# Mutating a nanobody against a peptidase S24/S26 domain protein

The starting nanobody sat with all three CDRs and part of its framework against the target, a peptidase S24/S26A/S26B/S26C domain-containing protein. Every structure and binding outcome here is a computational estimate, and none was measured.

Target sequence: MKLDNFTFSELVAARVAELGGKVSVIEKQHGLKPDAIRNVIRSPEGAGPTLTRAKEICEALELDFYIGAKRPPEPSMPRSSHEKVQLLSDFAFVERFDVSLSAGPGANGDNARKLSPVSFRRDWLSEKGLLPDKCVVCSVGGNSMEPLLFEGDLVLLDRRQADLRDGQIYGVVDIEGDTRIKRIELIENGLLLRSENPDCPTELRQGEDANRVRIIGSLAWSGHSHDARKQKPRPAKHSRPMFKHNWI

Starting nanobody: QVQLVESGGGLVQAGGSLRLSCAASGRISINDEMGWFRQAQGKEREFVATIDWGNGIKYYTNSVKGRFTISRDDATNTVYLQMNSLKPEDTAIYYCAATDIFRLGGGYGDFDGAYWGQGTQVTVSS

This is the structural model for those sequences.
Amino acid sequence: MKLDNFTFSELVAARVAELGGKVSVIEKQHGLKPDAIRNVIRSPEGAGPTLTRAKEICEALELDFYIGAKRPPEPSMPRSSHEKVQLLSDFAFVERFDVSLSAGPGANGDNARKLSPVSFRRDWLSEKGLLPDKCVVCSVGGNSMEPLLFEGDLVLLDRRQADLRDGQIYGVVDIEGDTRIKRIELIENGLLLRSENPDCPTELRQGEDANRVRIIGSLAWSGHSHDARKQKPRPAKHSRPMFKHNWI
Amino acid sequence: QVQLVESGGGLVQAGGSLRLSCAASGRISINDEMGWFRQAQGKEREFVATIDWGNGIKYYTNSVKGRFTISRDDATNTVYLQMNSLKPEDTAIYYCAATDIFRLGGGYGDFDGAYWGQGTQVTVSS
């Protein structure tokens, strides 16, 4: 931020308003010349106060006055390198892949399927019984798992599942090579792949097809991003309806 | 980059056994699946047995279940295929393959984008 007399004038005016007292009282209480603060507020385009006067005004208004090396954006940095290293060790990174990635045209999918990793606290993972190097993060594609999971949701999959548990949700690679997230039901001769969305049909895999379904992992956690700037406006229930018969 | 080297093929009488080995050079991740495909004369390449490197889950085609066993050695990045009770129908070139589990496009017949070995011949005589 460029500091000039105009910017200083604005900061002083805002601070005086925040404090709520009379400028003349503040000036007198802190030994300032009459109108010292008032002149700064009223003359934003003037030459401004001397450095010494600016410091005195900041002290009277309980503002910091700093001249020195640029400060980091977060002044509450850890006090030592050991503390910084320990804070970073509190987190684990889990690899993230695009679950909605289909077999694309051409063979350029390899690099596009690996995304930036997601960090989780180690104590949280431990509490859930999860090992970060045995988990992956994927994105949900499509609407088959609505209303439980929505397109774009993140899911944390635990890859350690050796045996399928009936009625649990898994990320899978299906027989046609497509990556899906489904609730799995075990039956005598195969698997049912169930969608949470009732408009999506249940799919049966039997025999050799059941042998070709690959288990990526069980659903351990999901995250849905909420961004008001991207949310569609709700239709107003109390908005005046458009009346085709609003005559007269 | 992953390079795969097979060994252990050969000629054997029906009812006999062979053990195939595939050593991988380079890094194997928890998201990799590795194993064996085979191609008989005049036929398409078919899935035989694979193992998920992350969780150890083993997958077999029905015609080899109970006769073939896939296993791995994490220390050497090697997979093994123990083939027992061999039949003349098992005669084929056996290929080692490795791929990221997320790249199983086109089903198991295609292993699209996989790393493949050179193949080793297995011949089962009557």
């Amino acid at each position: 931020m460029k500091l000039d007399n105009f910017t200083f004038s604005e900061l002083v005016a805002a601070r005086v308003a925040e404090l709520g007292g009379k400028v003349s009282v503040i000036e007198k209480q802190h030994g300032l010349k009459p109108d010292a603060i008032r002149n700064v507020i009223r003359s934003p385009e003037g030459a401004g106060p001397t450095l010494t006067r600016a410091k005195e005004i900041c002290e009277a208004l309980e503002l910091d006055f700093y001249i020195g090396a640029k400060r980091p954006p977060e002044p509450s940095m850890p006090r030592s390198s050991h503390e910084k290293v320990q804070l970073l060790s509190d987190f684990a990174f889990v690899e993230r892949f695009d679950v909605s990635l289909s077999a694309g045209p051409g063979a350029n999918g390899d690099n596009a399927r690996k995304l930036s990793p997601v960090s989780f606290r180690r104590d949280w993972l431990s509490e859930k019984g999860l090992l970060p190097d045995k988990c992956v993060v994927c994105s949900v594609g499509g609407n088959s798992m609505e209303p439980l999971l929505f397109e774009g949701d993140l899911v944390l999959l635990d890859r350690r599942q050796a045996d399928l548990r009936d009625g649990q949700i898994y990320g899978v690679v299906d027989i046609e090579g497509d990556t899906r997230i489904k609730r799995i039901e075990l039956i005598e001769n195969g698997l049912l792949l169930r969608s949470e969305n009732p408009d999506c049909p249940t799919e049966l895999r039997q025999g050799e097809d059941a042998n070709r379904v690959r288990i990526i992992g069980s659903l351990a956690w999901s995250g849905h991003s909420h961004d008001a700037r991207k949310q569609k406006p709700r239709p107003a229930k109390h908005s005046r309806p458009m009346f085709k018969h609003n005559w007269i | 980059q992953v390079q795969l080297v097979e060994s252990g093929g050969g000629l054997v009488q029906a009812g006999g056994s062979l053990r195939l080995s595939c050593a991988a050079s380079g890094r194997i991740s928890i998201n990799d699946e590795m194993g064996w495909f085979r191609q008989a004369q005049g036929k398409e390449r078919e899935f035989v047995a694979t193992i998920d490197w992350g969780n150890g889950i083993k997958y077999y085609t029905n015609s080899v279940k109970g006769r073939f066993t896939i296993s791995r050695d994490d220390a050497t990045n090697t997979v093994y295929l123990q083939m027992n009770s061999l039949k003349p129908e098992d005669t084929a070139i056996y290929y080692c393959a490795a791929t990221d589990i997320f790249r199983l496009g086109g089903g198991y017949g295609d292993f699209d984008g996989a790393y493949w070995g050179q193949g080793t011949q297995v011949t089962v005589s009557s």

Numbering runs sequentially along each chain, without an antibody scheme. Target Arg159 formed a salt bridge with binder Asp52 and hydrogen bonds with binder Ile30, Asn31 and Asn55. Target Arg214 paired with binder Glu33, surrounded by Thr50, Tyr59 and Tyr108. Binder Phe102 lay against target Phe97, Cys138 and Ile216, while the framework reached target Glu208 and Asn211.

Each design was made from, and compared with, the reference: the best design so far, initially this one.

## 1. Gly107Arg

Gly107Arg lowered predicted affinity. The CDR3 glycine had grazed target Ile175, Glu176 and Gly177, and arginine only brushed target Ile175 and Arg212, apparently adding charge without finding a partner.

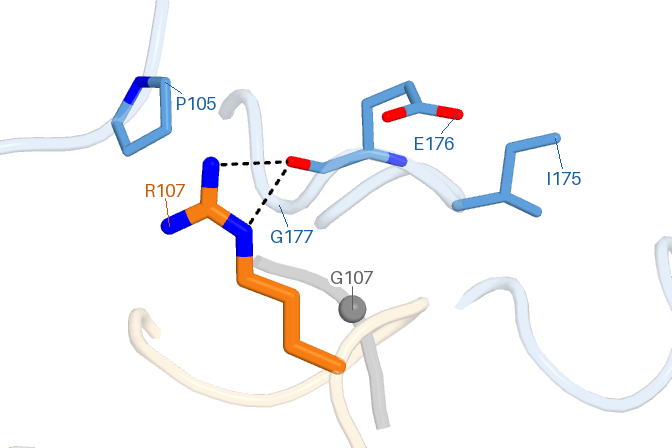
Gly107Arg near target Ile175, Glu176 and Gly177, with the old residue gray, the new one orange and target residues blue. In every panel, a dashed line is a polar contact in that particular model; only those that persist from model to model count as bonds in the text.

## 2. Asn55Glu

With Asn55Glu, predicted binding was much weaker. The CDR2 asparagine had hydrogen-bonded to the backbone of target Arg159 and rested against Arg160. The variant could not be placed reliably, perhaps because glutamate cannot donate a hydrogen bond as an amide can.

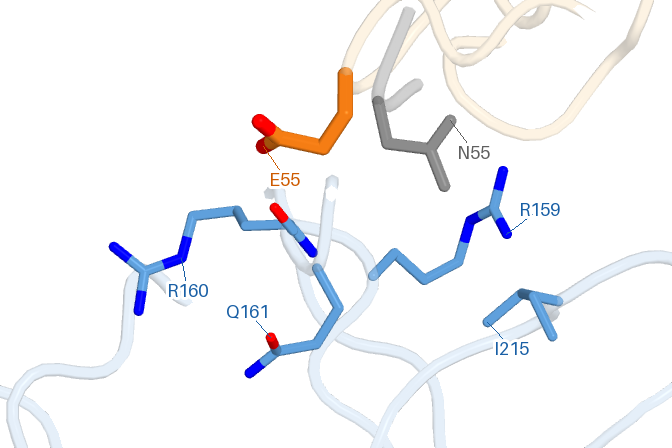
Asn55Glu overlaid on the reference pose, near target Arg159, Arg160 and Gln161.

## 3. Glu33Ser and Gly105Tyr

Together, Glu33Ser and Gly105Tyr were expected to reduce affinity sharply. Glu33 in CDR1 had formed the salt bridge to target Arg214, while Gly105 in CDR3 skimmed target Glu176 and Gly177. No dependable pose emerged, and the lost charge, the added bulk or both could have been responsible.

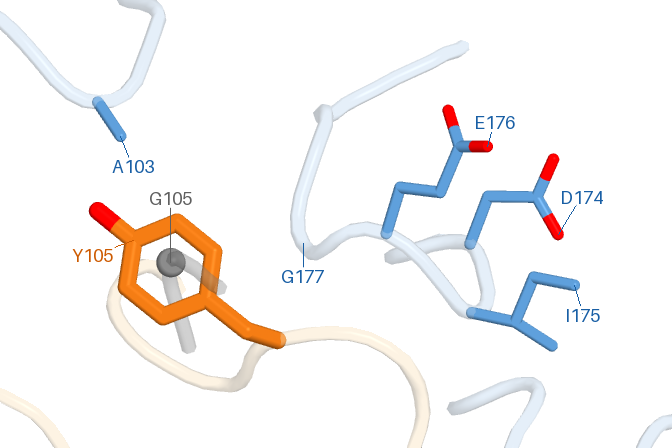
Gly105Tyr overlaid on the reference pose, beside target Asp174 through Gly177.

## 4. Ile101His

Ile101His was predicted to destabilize the complex severely. This CDR3 isoleucine had only light contact with target Arg159, Val173 and Ile215, yet replacing it left the binding mode uncertain. A polar ring may fit poorly in that partly hydrophobic space.

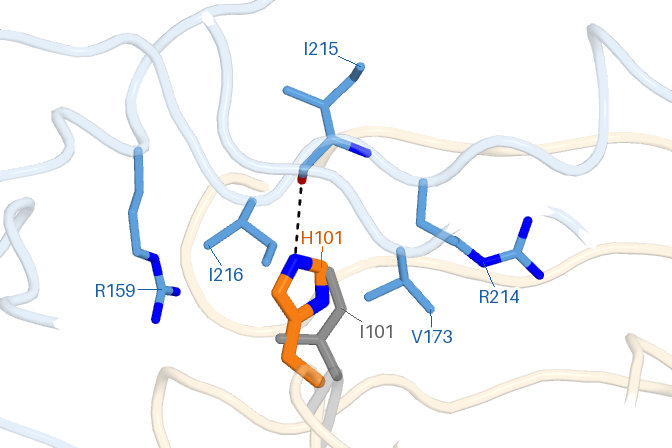
Ile101His among target Arg159, Val173, Ile215 and Ile216.

## 5. Phe102Tyr and Gly106Trp

Phe102Tyr with Gly106Trp left predicted affinity about the same, and neither was kept. Tyrosine preserved the ring's packing against target Phe97 and Ile216, exchanging Cys138 for Val99. Tryptophan, like the glycine before it, merely skirted the target around Glu176.

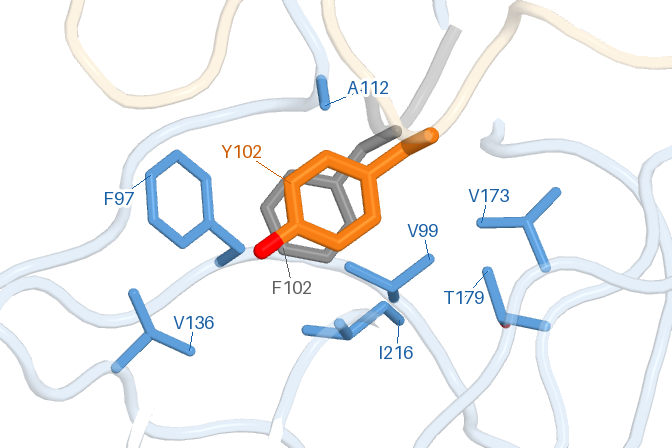
Phe102Tyr beside target Phe97, Val99 and Ile216.

## 6. Phe102Ile and Gly106His

The design with Phe102Ile and Gly106His was predicted to bind far more weakly, and its placement was unreliable. Since tyrosine and tryptophan had been tolerated at these positions, loss of the aromatic ring against target Phe97 and Ile216 was a plausible cause, although the histidine could not be excluded.

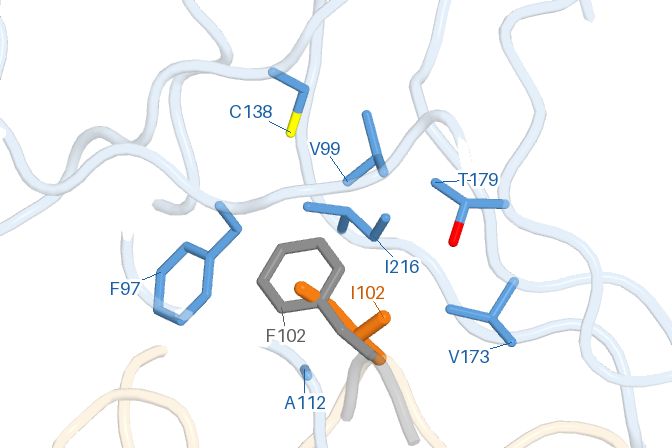
Phe102Ile beside target Phe97, Cys138 and Ile216.

## 7. Arg103Asn

Arg103Asn made little difference to predicted binding, so the reference stood. Glancing CDR3 contacts with target Gly109 and Asp110 gave way to a hydrogen bond with the backbone of target Ala112. Such a bond may do little more than replace one to water.

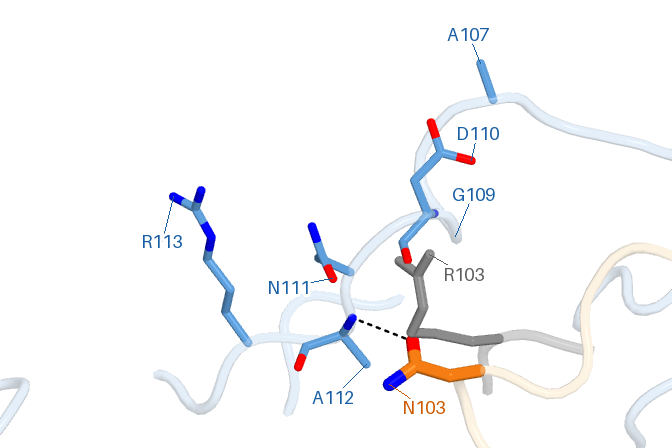
Arg103Asn near target Gly109, Asp110 and Ala112.

## 8. Tyr59Met and Gly106Val

Predicted affinity was far lower with Tyr59Met and Gly106Val. Tyr59 in CDR2 had lain against target Arg214 and hydrogen-bonded to the backbone of Ile215. Methionine offers neither ring nor hydroxyl, but no trustworthy pose was found, and its effect could not be separated from the valine's.

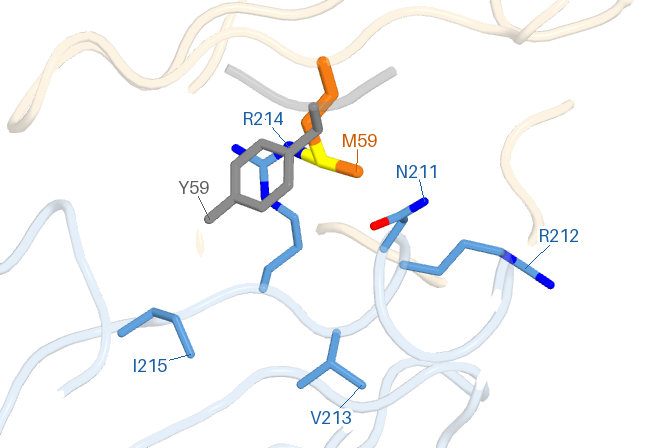
Tyr59Met alongside target Asn211 through Ile215.

## 9. Ile57Arg

Ile57Arg was expected to enhance affinity, and this design became the reference. The CDR2 isoleucine had packed only against target Ala162. Arginine kept that contact, hydrogen-bonded to the same residue's backbone and reached target Leu164 and Ile215. Its length and donor groups probably outweighed the loss of a hydrogen bond between binder Tyr108 and target Arg214.

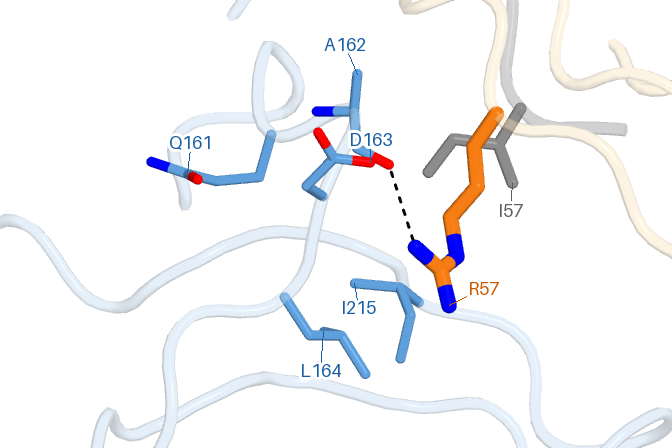
Ile57Arg near target Ala162, Leu164 and Ile215.

## 10. Asp32Tyr

Asp32Tyr left predicted binding essentially unchanged and was set aside. Neither side chain at this CDR1 position held a steady target contact. Elsewhere, binder Phe47 and Gly54 gained contacts while binder Ile30 lost its packing against target Lys134.

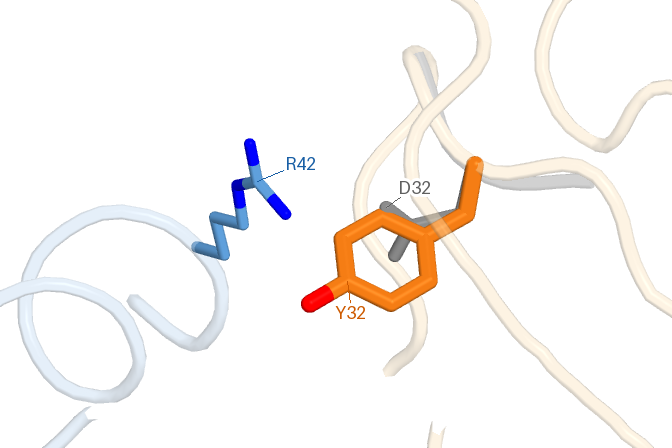
Asp32Tyr with target Arg42, the reference binder overlaid on the new pose.

## 11. Gly109Leu

The Gly109Leu design was predicted to bind more weakly. Neither residue steadily engaged the target, so the contacts did not explain the result.

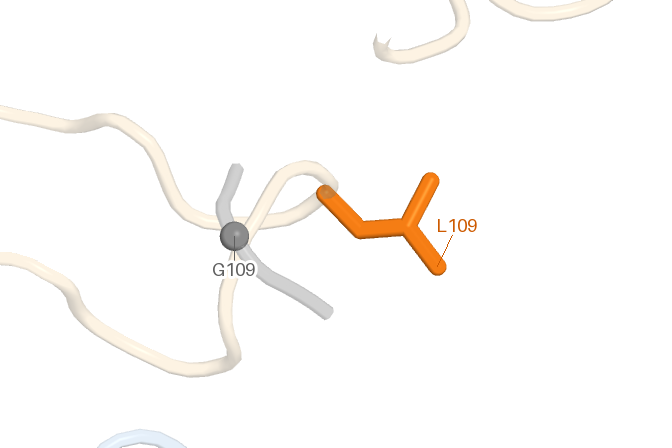
Gly109Leu, with the reference binder overlaid on the new pose and no target residue near enough to draw.

## 12. Asp52Thr and Tyr59Ile

Combining Asp52Thr with Tyr59Ile was predicted to destabilize the complex greatly. The pair removed both the carboxylate facing target Arg159 and the ring against target Arg214, and no convincing pose remained. Both designs that replaced binder Tyr59 thus fared badly, though each carried a second mutation.

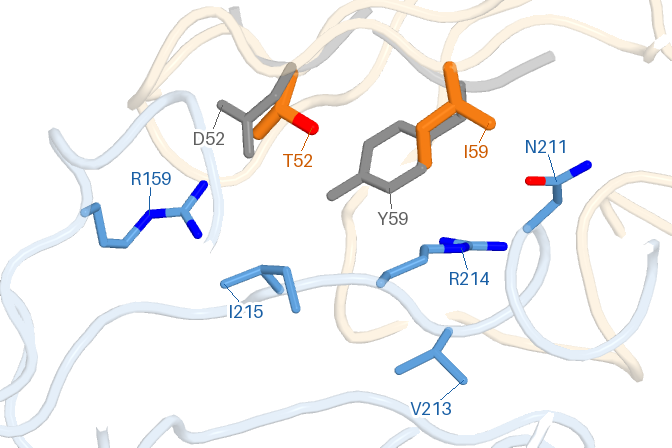
Asp52Thr and Tyr59Ile near target Arg159, Arg214 and Ile215.

## 13. Ile30Thr

Predicted binding was weaker with Ile30Thr. This CDR1 position kept its backbone hydrogen bond to target Arg159, but traded packing against target Lys134 for a bond to the backbone of Asp133. Framework hydrogen bonds to target Glu208 and Asn211 also disappeared, as did binder Arg57's contact with target Leu164. These losses may have outweighed the gains.

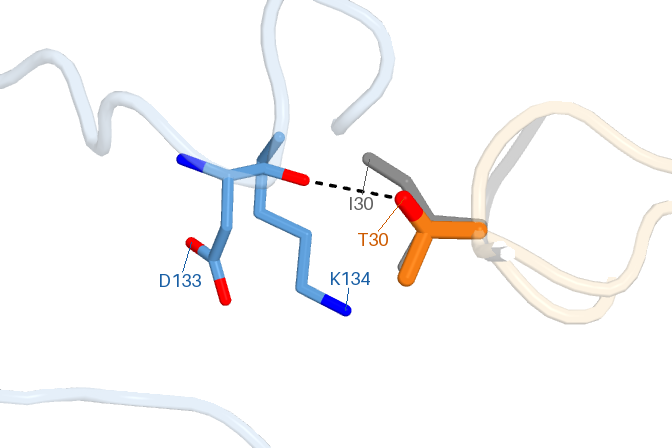
Ile30Thr beside target Asp133 and Lys134, with the reference binder overlaid on the new pose.

## 14. Gly109Ser

Gly109Ser had no clear effect on predicted affinity and was not retained. Serine, like glycine, made no lasting target contact. Set beside the leucine result, this suggested that CDR3 accommodates a small residue here more easily than a bulky one.

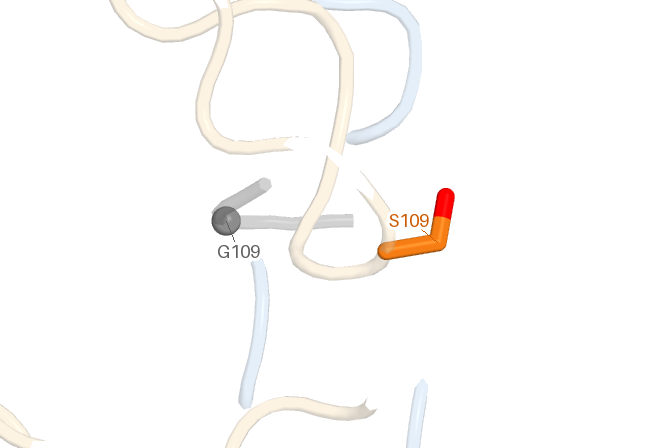
Gly109Ser, with the reference binder overlaid on the new pose and no target residue within drawing range.

## 15. Asp32Tyr and Leu104Ala

With Asp32Tyr and Leu104Ala, the nanobody was predicted to bind more tightly, and both joined Ile57Arg in the reference. The pose shifted. Tyr32 now hydrogen-bonded to target Asn111, while Ala104 only grazed target Arg214, where leucine had packed. Binder Ile30 gained packing against target Val136 and Arg159, although binder Asn31 lost hydrogen bonds to target Glu95 and Arg159.

Asp32Tyr alone had been neutral, so shortening residue 104 may have let the binder settle differently. Leu104Ala was never tried alone, however, and the gain may have needed both.

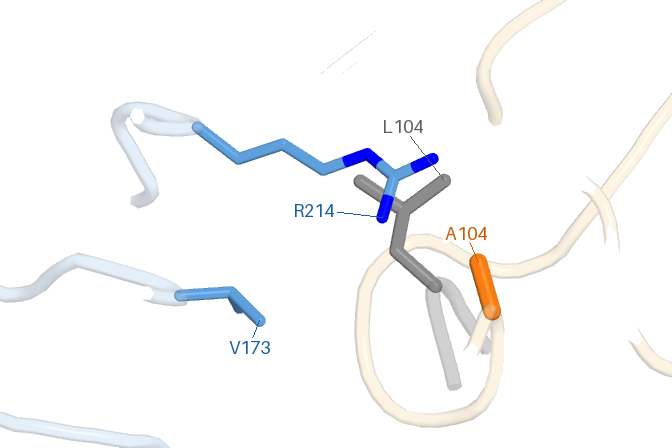
Leu104Ala near target Val173 and Arg214.

## 16. Ile30Glu and Arg103Ser

Ile30Glu together with Arg103Ser gave higher predicted affinity, and both were kept. Glutamate replaced isoleucine's packing with a salt bridge to target Lys134, preserving the backbone bond to target Arg159. Its charge may have supplied what threonine could not. Binder Arg103, which by then lay along target Gly109 through Ala112, became a serine hydrogen-bonded to target Arg113, possibly easing repulsion between the arginines.

The pose shifted again, restoring binder Asn31's hydrogen bonds while binder Asn55 and Tyr59 lost some contacts. Neither mutation could be credited separately.

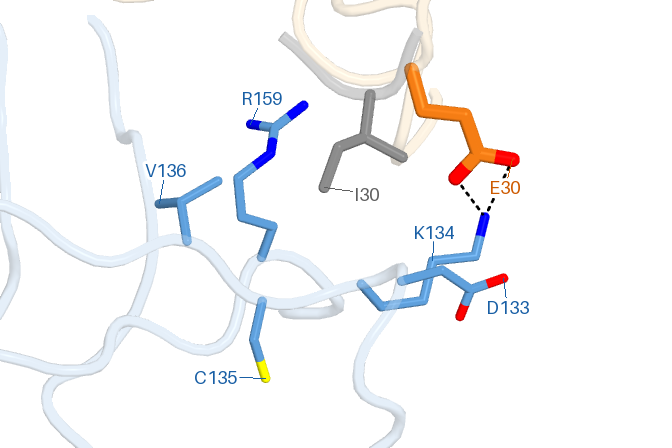
Ile30Glu near target Lys134, Val136 and Arg159.

## The resulting design and what the target favors

Design 16 was the best overall, with predicted binding far stronger than at the start and a confidently modelled interface. It carried Ile30Glu, Asp32Tyr, Ile57Arg, Arg103Ser and Leu104Ala.

Final nanobody: QVQLVESGGGLVQAGGSLRLSCAASGRISENYEMGWFRQAQGKEREFVATIDWGNGRKYYTNSVKGRFTISRDDATNTVYLQMNSLKPEDTAIYYCAATDIFSAGGGYGDFDGAYWGQGTQVTVSS

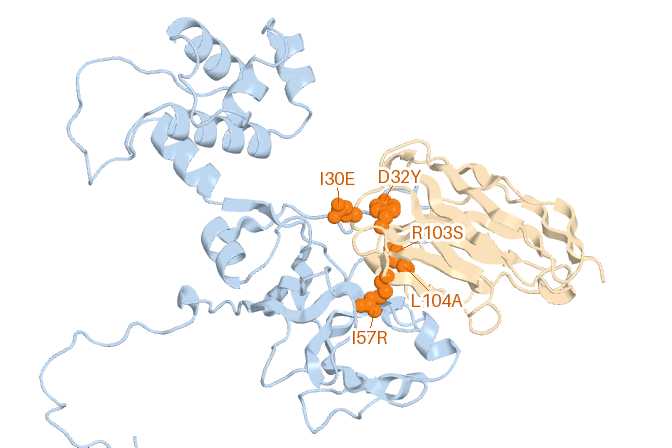
The final complex, with the target pale blue, the binder pale orange and the side chains that differ from the start as orange spheres.

The predictions favored a binder that met this target's basic residues with carboxylates. In the final model, binder Glu30, Glu33, Asp52 and Asp100 paired with target Lys134, Arg214, Arg159 and Arg113, respectively. Exposed target backbone suited hydrogen-bond donors in CDR2, namely Asn55, Tyr59 and Arg57, the last being the only gain traced to a single mutation. The hydrophobic patch around target Phe97 and Ile216 suited binder Ile101 and an aromatic ring at 102, while the framework supplied polar contacts to target Glu208 and Asn211.

Small residues at binder positions 103 and 104 were favored in the combinations tried, as was keeping 109 small. The predictions argued against glutamate at 55, histidine at 101, arginine at 107 and threonine at 30. Less directly, since the evidence came from paired mutations, they also argued against giving up the acids at 33 and 52 or the aromatic rings at 59 and 102.